Side-chain replacements in a minibinder against CcmG

The target is cytochrome c biogenesis protein CcmG from Candidatus Symbiobacter mobilis.

Target sequence: MTATAWQSAGQSAAVWRSEDMLGKVWVLHAWASWCAACRQDHDWLMWTLHRESDRPTGLSIIGLDYKDPQGALWLQRAGNPYDVVVTDPTGAMGLQWGLTALPETFVIDASGTIRHHQSGPLTQEIWQNTLLPLIHTLMHSRTGAFTQ

Starting binder: MRPYTEAELEALLASSEPGPRYLELDIDGRPVLVQGDHDPAAGLVVKRIYARPPGSDEPRRRPFPFQVRSAADFRAMRARIRRLLAAAQ

Folding the sequences together gives this model.
């Protein structure tokens, strides 16, 4: 899967490939600036994803900007919580991932398998009790098997 | 947690790279996220801070216009944040 992307620091757009994530545990957060429910978790995302104590070392957080020509401008004004933002102007990537509503969050393991699908805005409770334990398990098992 | 140091701030201020910056601070044991933009001519132009209110797991965003051009400005910013957090108790 290939798309146009930019980095959280407002860097130039680049080609992003989901295949480049193989070997890593990562999170995809699907959103749009026109989505009111998506704006509900933006402050929490900013707080959590820019703080090292609340984010596992080496975890990549990808924002899928779904059918959203105003997305880049909105993030510039509100702040960008993602490591990479991937644009989906036609919605084709969202369909391929099984997106049914916004926001949605997917946890992907190192083999490219979706291990969890979370509907609705993220909260501290969902992060702490559902996503983070799974992410730690997936990363610890992977890291222990392949690193010194 | 790894709070931003004055040495890291001085390196940021010396950078020619403009753009958004996100700084974690420790204010009397309380984590605070600072959101701003670096401009080589203006320094770090802060827009907002994020902090959890006492007894809440949910961070709250607050407008916080502040300009940091030096370590002295950074210390002044920290002192103002400290007063804000104390008043919100």
């Amino acid at each position: 899967m290939t798309a146009t992307a930019w980095q959280s620091a407002g860097q130039s757009a680049a080609v992003w490939r989901s295949e480049d994530m193989l070997g890593k545990v990562w999170v995809l957060h699907a959103w749009a600036s026109w989505c009111a429910a998506c704006r509900q978790d933006h402050d929490w995302l900013m707080w959590t994803l820019h703080r090292e104590s609340d984010r596992p070392t080496g975890l990549s957080i990808i924002g899928l900007d779904y059918k959203d020509p105003q997305g880049a401008l909105w993030l510039q004004r509100a702040g960008n919580p993602y490591d990479v933002v991937v644009t989906d102007p036609t919605g084709a990537m969202g369909l391929q991932w099984g997106l049914t509503a916004l926001p949605e969050t997917f946890v992907i393991d190192a083999s490219g398998t979706i291990r969890h699908h979370q509907s609705g805005p993220l909260t501290q409770e969902i992060w702490q009790n559902t996503l983070l334990p799974l992410i730690h398990t997936l990363m610890h098992s992977r890291t222990g098997a392949f690193t010194q | 947690m790894r709070p931003y140091t004055e040495a890291e701030l001085e390196a940021l201020l010396a950078s020619s790279e403009p753009g958004p910056r996100y700084l974690e601070l420790d204010i009397d044991g309380r984590p605070v996220l600072v959101q701003g933009d670096h401009d080589p001519a203006a320094g770090l132009v802060v827009k907002r801070i994020y902090a959890r209110p006492p007894g809440s797991d949910e961070p709250r965003r607050r407008p916080f216009p502040f300009q940091v051009r030096s370590a002295a400005d950074f210390r002044a910013m920290r002192a103002r944040i400290r007063r804000l957090l104390a008043a919100a108790q």

Every structure and every effect on binding described here is a computed prediction, not a measurement.

1. Replacing M1G and R48K in the starting binder is predicted to stabilize the complex. On binder strand 4, Arg48 hydrogen-bonds to the backbone of target Arg77. Lys48 keeps that bond and also reaches the backbone of target Ala78, plausibly because its compact amino group fits among the carbonyls. At the binder's N-terminus, Gly1 gives up methionine's faint contact with target Arg51 and Ser53. Either replacement could supply the gain, and both enter the template, the best design so far and the basis for the next.

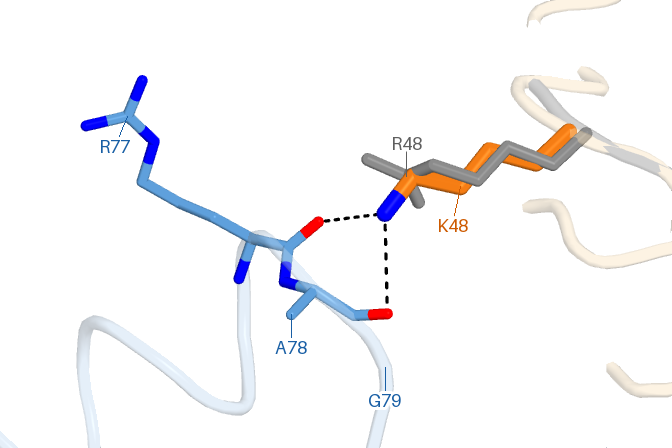
R48K beside target Arg77, Ala78 and Gly79, with the old side chain gray, the new one orange and target residues blue. Dashes in these pictures mark polar contacts in a single prediction; the description keeps to bonds found in a majority of the models.

2. The design with L33A, Y50N and D57A is predicted to fall far behind the template. In the template, binder Leu33 (strand 3) lies against target Trp47 and His50, Tyr50 (strand 4) covers target Asp43, Met46 and Trp47, and loop residue Asp57 meets target Gln124. The variant cannot be placed reliably. Shrinking two side chains around the target's tryptophan probably removes too much nonpolar surface.

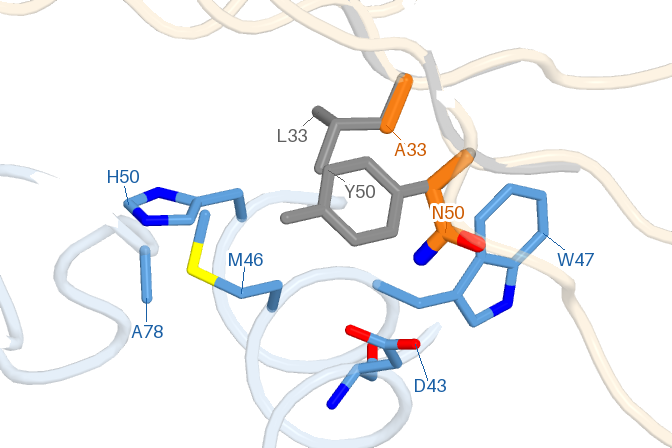
Y50N and L33A, laid onto the template's pose, near target Asp43, Met46, Trp47 and His50.

3. Consider Q35M, R52M and R61D: predicted affinity is about level with the template's, which stays in place. On binder strand 3, Met35 settles against target Ala78 and Gly79, which glutamine only grazed. Loop residue Met52 keeps arginine's contact with target Trp47 but not its hydrogen bond to Gln124. On strand 5, Asp61 turns a salt bridge with target Asp43 into a meeting of like charges. Binder Lys48 also loses its bond to target Arg77, and binder Asp57 leaves Gln124. Better packing may offset these polar losses.

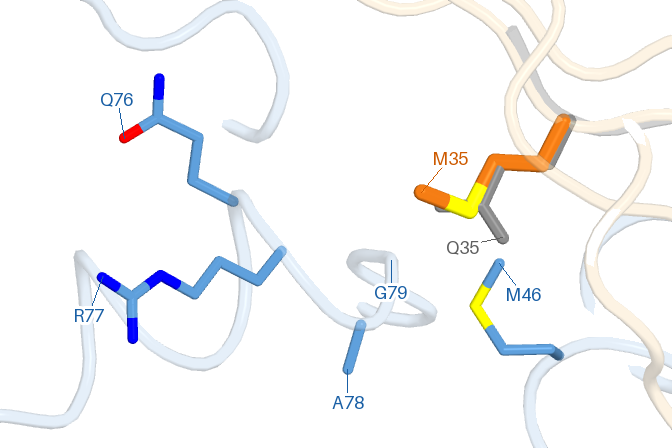
Q35M near target Met46, Arg77, Ala78 and Gly79.

4. The binder is changed by P31L and Y50F, and binding is predicted to be severely impaired. The template's Pro31, on strand 3, rests against target Trp47 and Arg51. Leucine alters that compact shape and frees the backbone, while phenylalanine removes the hydroxyl of binder Tyr50, a residue lying against target Asp43. With no dependable model of the complex, either could be responsible.

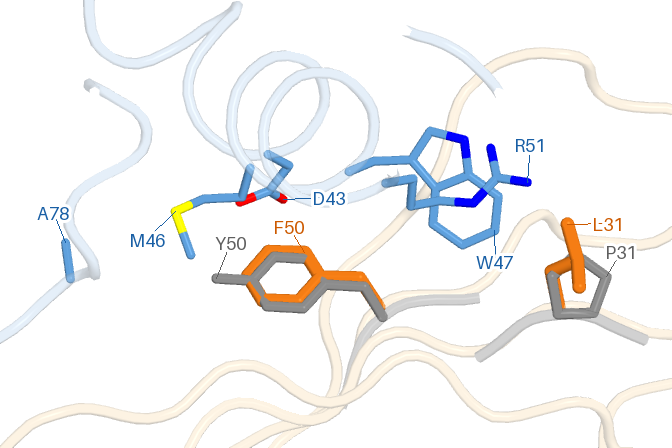
Y50F and P31L beside target Asp43, Met46, Trp47 and Arg51.

5. With R2H and P59R, the binder's modelled grip is far looser, and no convincing arrangement emerges. Both positions lie in binder loops: in the template, Arg2 touches target Glu52, and Pro59 nestles against target Trp44 and Trp47. Proline rings stack well on aromatic faces, so a flexible, charged arginine may be a poor substitute, although histidine could also weaken the attraction to Glu52.

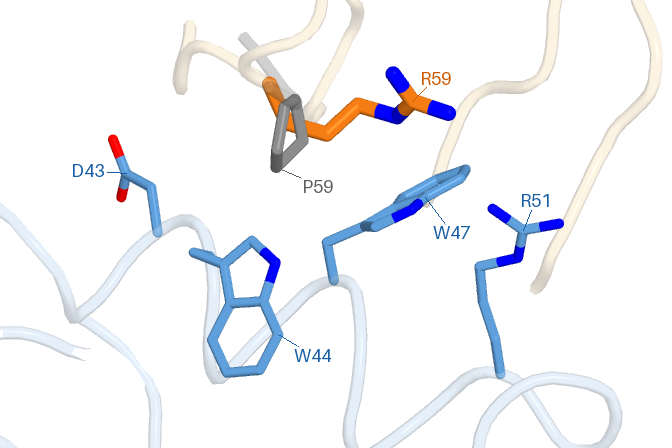
P59R near target Trp44 and Trp47.

6. Following E24R and Q35S, the complex is predicted to be much less stable. Binder Glu24, on strand 2, forms a salt bridge with target Arg51, whereas Gln35 only skims target Met46 and Arg77 through Gly79. The variant's position is uncertain, but the charge reversal is the likelier cause, since it would bring one arginine up against another.

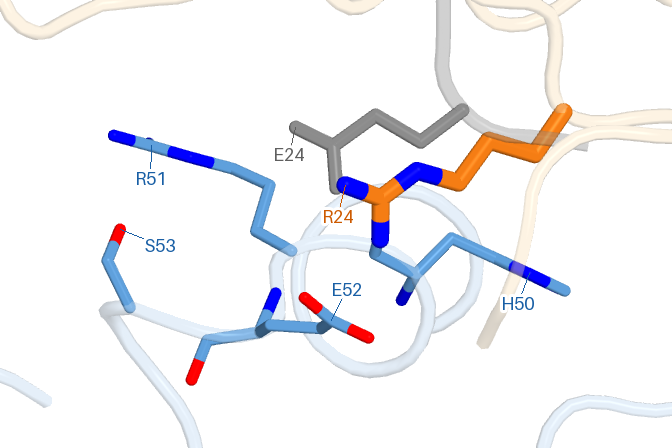
E24R near target His50, Arg51 and Glu52.

7. Together, P31W, A51V and D57E are predicted to destabilize the complex greatly, leaving no trustworthy binding geometry. Tryptophan demands far more room than binder Pro31 occupies beside target Trp47 and Arg51. The other replacements enlarge binder Ala51 (strand 4), which just brushes Trp47, and lengthen binder Asp57 beside target Gln124. Crowding at position 31 is plausible but unproven.

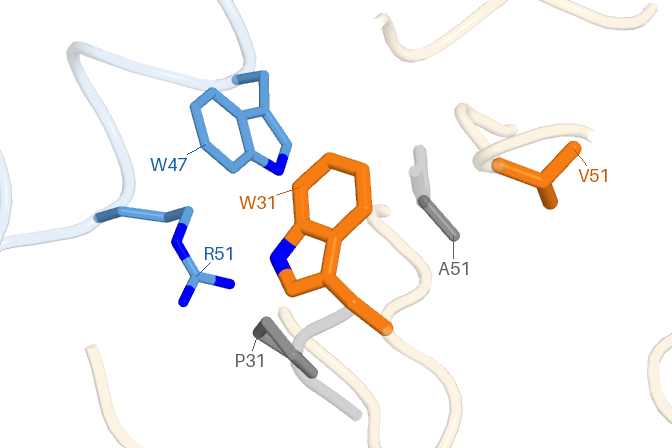
P31W and A51V beside target Trp47 and Arg51.

8. The design carrying L33K, K47H and D57E is a large predicted step back from the template. Binder Lys33 still touches target Trp47 and hydrogen-bonds to its backbone and to Ser53, but loses leucine's contact with His50. Binder His47 (strand 4) drops a faint contact with target Gln76, while Glu57 stays against Gln124. Elsewhere, binder Gly1, Tyr22 and Glu58 gain hydrogen bonds, but Tyr22 releases target Asn80 and the Glu24 salt bridge to target Arg51 breaks. A charge in the nonpolar patch may shift the whole interface, at a cost the new bonds do not repay.

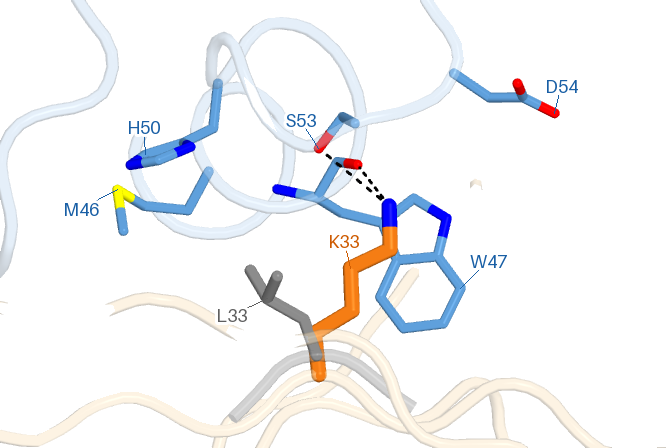
L33K among target Met46, Trp47, His50 and Ser53.

9. With E24K, E58Q and R61F, predicted affinity is sharply lowered, and the binder finds no settled position. Lys24 reverses the charge facing target Arg51, and Phe61 cannot pair with target Asp43 as arginine did. The original Glu58, in a binder loop, only grazes target Trp44, Thr123 and Gln124. Since design 3 tolerates losing the Asp43 salt bridge, suspicion falls more on position 24.

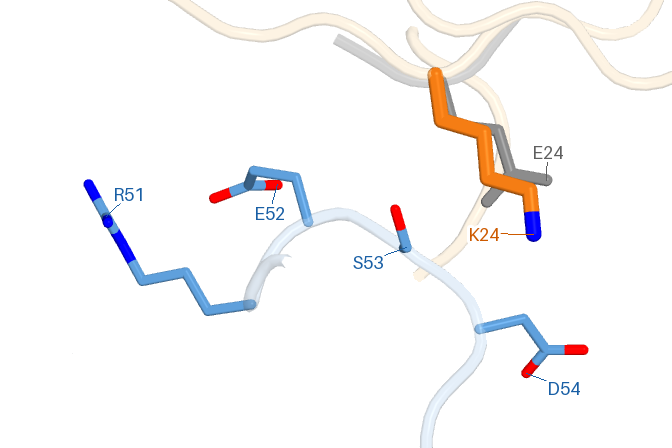
E24K near target Arg51, Glu52 and Asp54.

10. Introducing P31H and P59T brings a severe predicted impairment of binding. Both binder prolines lie against target Trp47 in the template, with Pro31 also meeting Arg51 and Pro59 meeting Trp44. The variant yields no reliable contacts to compare, but polar substitutes probably sacrifice both ring packing and backbone rigidity.

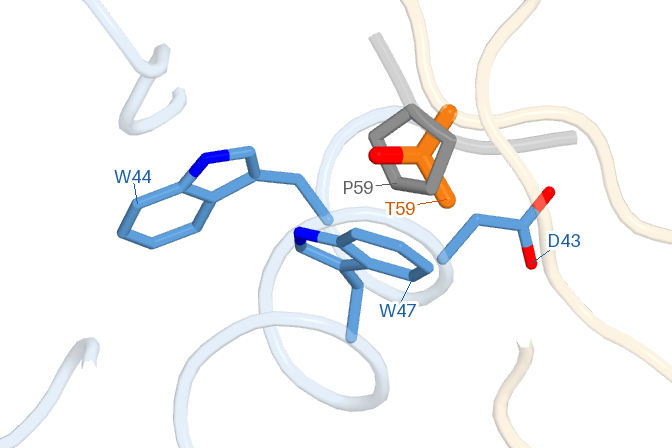
P59T near target Asp43, Trp44 and Trp47.

11. The R2Q, Y50F and A51S variant is predicted to hold the target more loosely than the template does. Binder Phe50 keeps tyrosine's contacts with target Asp43 and Met46 but loses Trp47. Gln2 retains only a light touch on target Glu52, and Ser51 brushes Trp47 much as alanine did. Binder Lys48 also loses its bond to target Ala78. Reduced coverage of the tryptophan may contribute, suggesting that an aromatic ring alone is not enough at position 50.

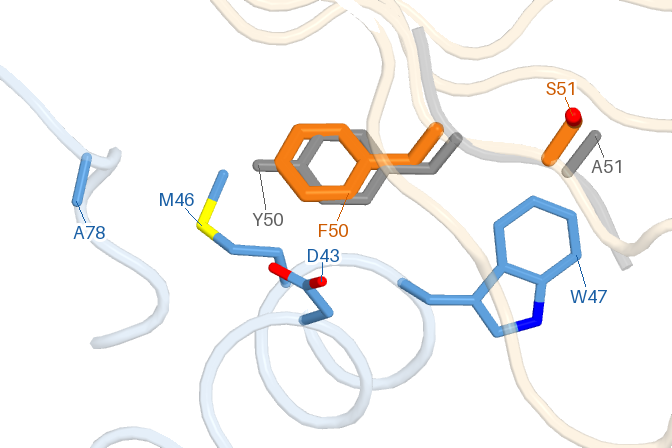
Y50F and A51S near target Asp43, Met46 and Trp47.

12. After E24D, Q35L and R61A, the complex is predicted to be about equally stable, so the template stands. Binder Asp24 preserves the salt bridge with target Arg51, suggesting that charge matters more than length here. Leu35 remains at the fringe, near target Met46, Ala78 and Gly79. Ala61 gives up the salt bridge to target Asp43 but hydrogen-bonds to it through the binder's backbone. Binder Lys48 trades its bond to target Arg77 for packing against Ala78, and Glu58 gains a bond to the backbone of target Gln124. These exchanges appear to balance.

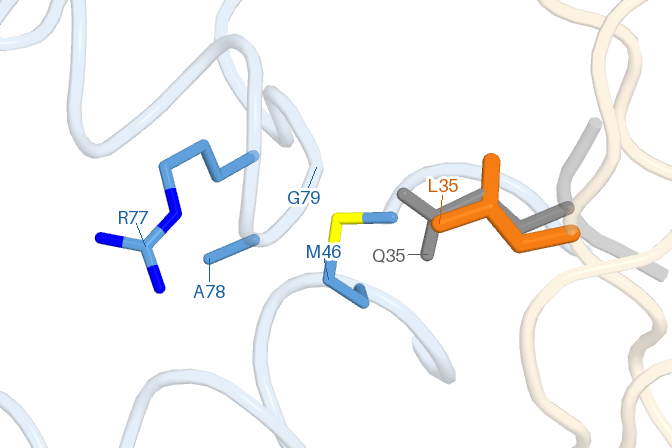
Q35L near target Met46, Arg77, Ala78 and Gly79.

13. The pair Y50W and R52L is predicted to stabilize the complex. Binder Trp50 keeps tyrosine's packing against target Asp43, Met46 and Trp47 and adds a hydrogen bond to Asp43. An indole suits such a mixed surface, offering both a broad face and an NH donor. Leu52 stays against Trp47 while surrendering arginine's bond to target Gln124, and binder Lys48 loses its bond to target Ala78. The tryptophan is an appealing explanation, though it is not tested alone. Both replacements join the template.

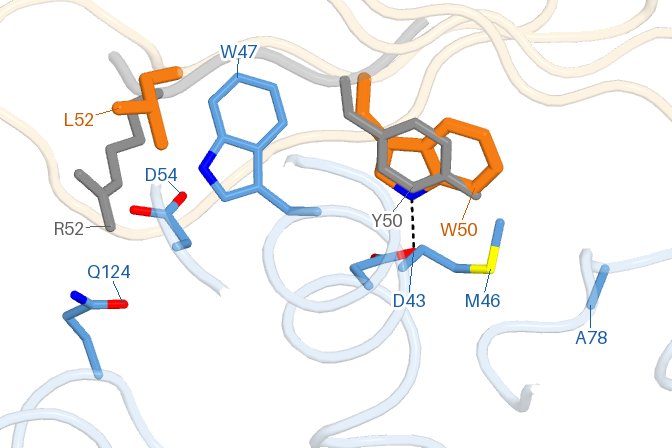
Y50W and R52L near target Asp43, Met46, Trp47 and Gln124.

14. The design with L23P, A42R and L84H is a predicted improvement on the template. The positions lie in a binder loop, strand 4 and helix 2, respectively, and none makes lasting contact with the target before or after. Binder Gln35 gains a hydrogen bond to the backbone of target Arg77, but the contacts do not explain how. Pro23 might stiffen the chain between the binder's interface residues Tyr22 and Glu24. All three replacements are carried forward.

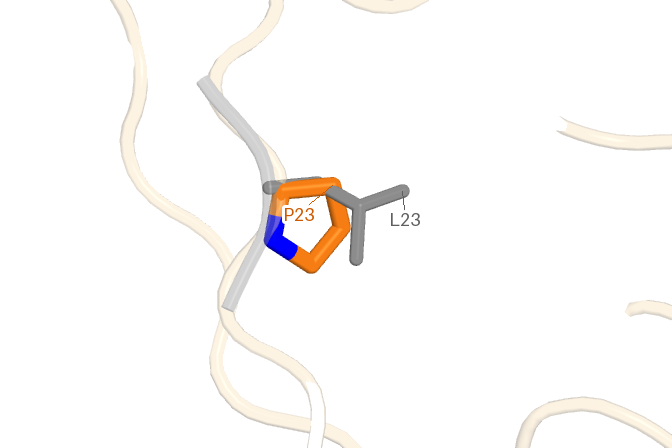
L23P, with no target residue close enough to be drawn.

15. Consider P31S and K48Y, which lower predicted affinity greatly. Binder Ser31 still touches target Trp47 but exchanges proline's packing against Arg51 for a hydrogen bond. Tyr48 only grazes target Arg77, losing lysine's bond to its backbone. Binder Arg61 abandons target Asp43 for the backbone of Arg77 and Ala78. That shift suggests this stretch of the target attracts a positively charged donor, a role tyrosine cannot fill.

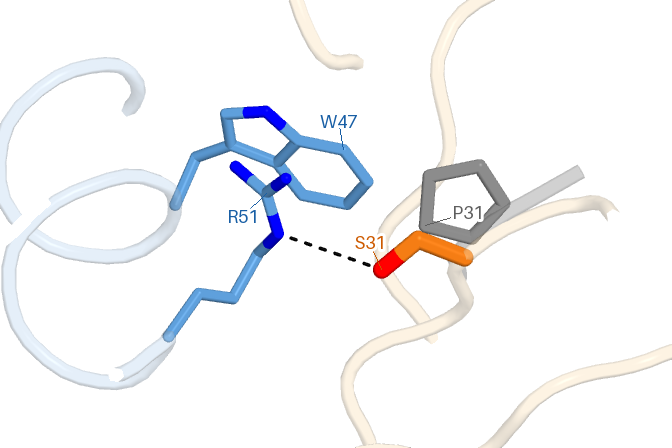
P31S beside target Trp47 and Arg51.

16. Changing the binder by L33A and K48Y is predicted to impair binding severely. Leu33 spans target Met46, Trp47 and His50, whereas alanine reaches only Trp47, and Tyr48 again fails to bond to target Arg77. The losses spread: binder Tyr22 leaves target Gly79, Pro31 leaves Arg51, and Gln35 loses its bond to Arg77. Thinning the center while weakening an edge probably loosens the whole fit.

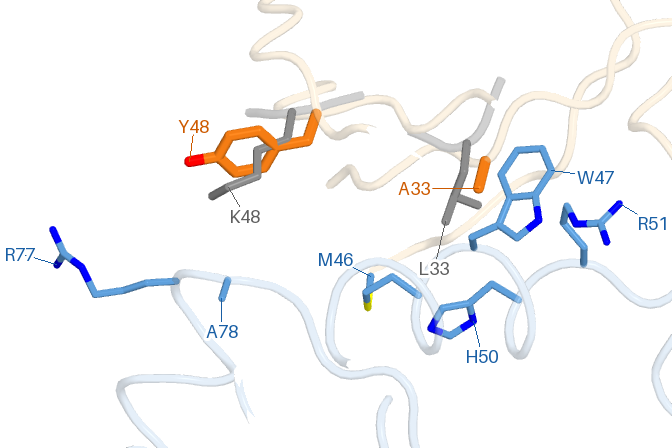
L33A and K48Y near target Met46, Trp47, His50 and Arg77.

17. With R2E and A51L, the modelled grip is neither clearly tighter nor looser, and the template is kept. Binder Arg2 by now only skims target Glu52, so glutamate has little contact to lose. Leu51 brushes target Trp47 as lightly as alanine did, while binder Leu33 gains contact with target Arg51. Both replaced positions seem peripheral in this template.

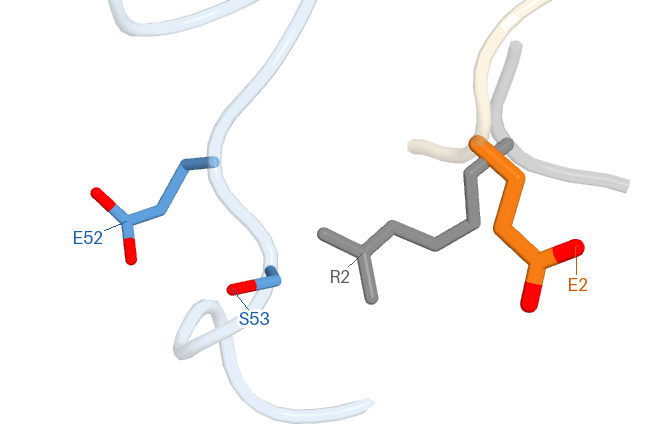
R2E near target Glu52 and Ser53.

18. Following Y22W, E24L and R61F, the complex is predicted to be far less stable and has no well-defined structure. The template's loop residue Tyr22 fits against target Met46, His50 and Gly79 and hydrogen-bonds to the backbone of Asn80, a geometry tryptophan is unlikely to reproduce. The other replacements remove the binder's charged partners for target Arg51 and Asp43, so the blame cannot be divided.

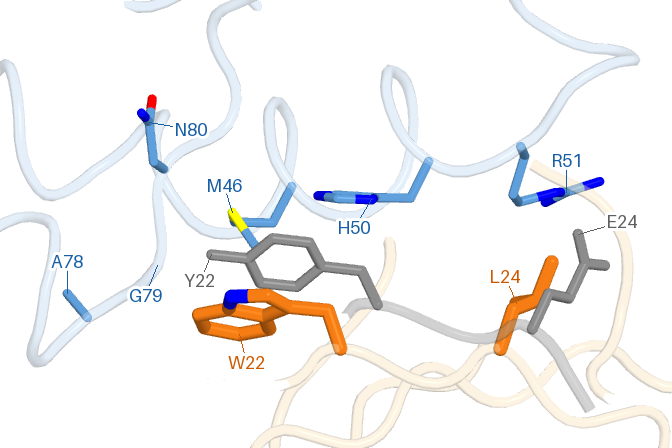
Y22W and E24L near target Met46, His50, Arg51 and Asn80.

19. Combining Y22S, A51I and R61Y is predicted to destabilize the complex heavily, with no credible placement of the binder. Serine keeps a hydroxyl but lacks the ring and reach that let binder Tyr22 cover target Met46 and His50 and bond to Asn80. Ile51 adds branching near target Trp47, and Tyr61 removes the charge facing Asp43. Since other designs tolerate replacements at 51 and 61, position 22 is the leading suspect.

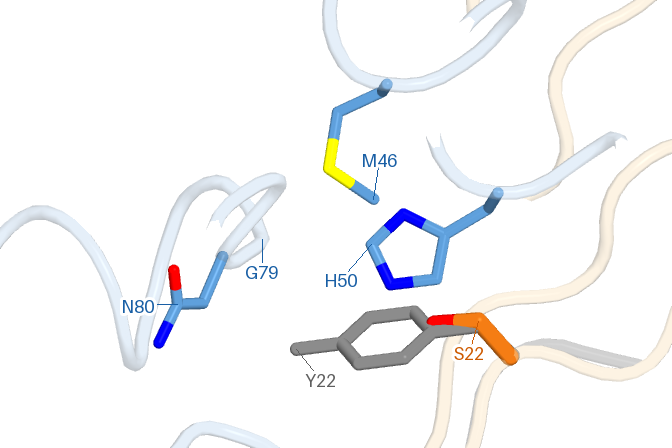
Y22S near target Met46, His50, Gly79 and Asn80.

The best overall is design 14, which carries M1G, L23P, A42R, R48K, Y50W, R52L and L84H. It is predicted to bind far better than the starting binder, with a confidently modelled interface.

Final binder: GRPYTEAELEALLASSEPGPRYPELDIDGRPVLVQGDHDPARGLVVKKIWALPPGSDEPRRRPFPFQVRSAADFRAMRARIRRHLAAAQ

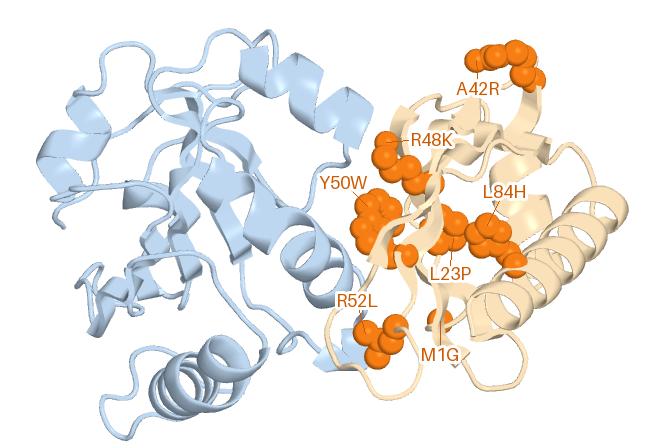
The whole final complex, with the target pale blue, the binder pale orange and side chains that differ from the start as orange spheres.

Because replacements always come in groups, preferences at single positions are inferences. The predictions favor close, largely nonpolar coverage of the target helix bearing Trp44, Met46, Trp47 and His50. On the binder, that means prolines at 31 and 59, leucines at 33 and 52, and tryptophan at 50, which also hydrogen-bonds to target Asp43. Tyrosine at 22 combines packing with a bond to the backbone of target Asn80.

Around this core, the predictions favor an acidic residue at binder position 24, facing target Arg51, and donors such as binder Gln35, Lys47 and Lys48 for the backbone of target Gln76 and Arg77. Binder Arg61 pairs with target Asp43 but appears replaceable, and positions 2, 35 and 51 accept some variation. The changes to avoid are those found in designs predicted to bind worse: replacing either proline or Tyr22, shrinking or charging Leu33, reducing the side chain at 50, removing the negative charge at 24, and placing aromatic rings at 48 or 61.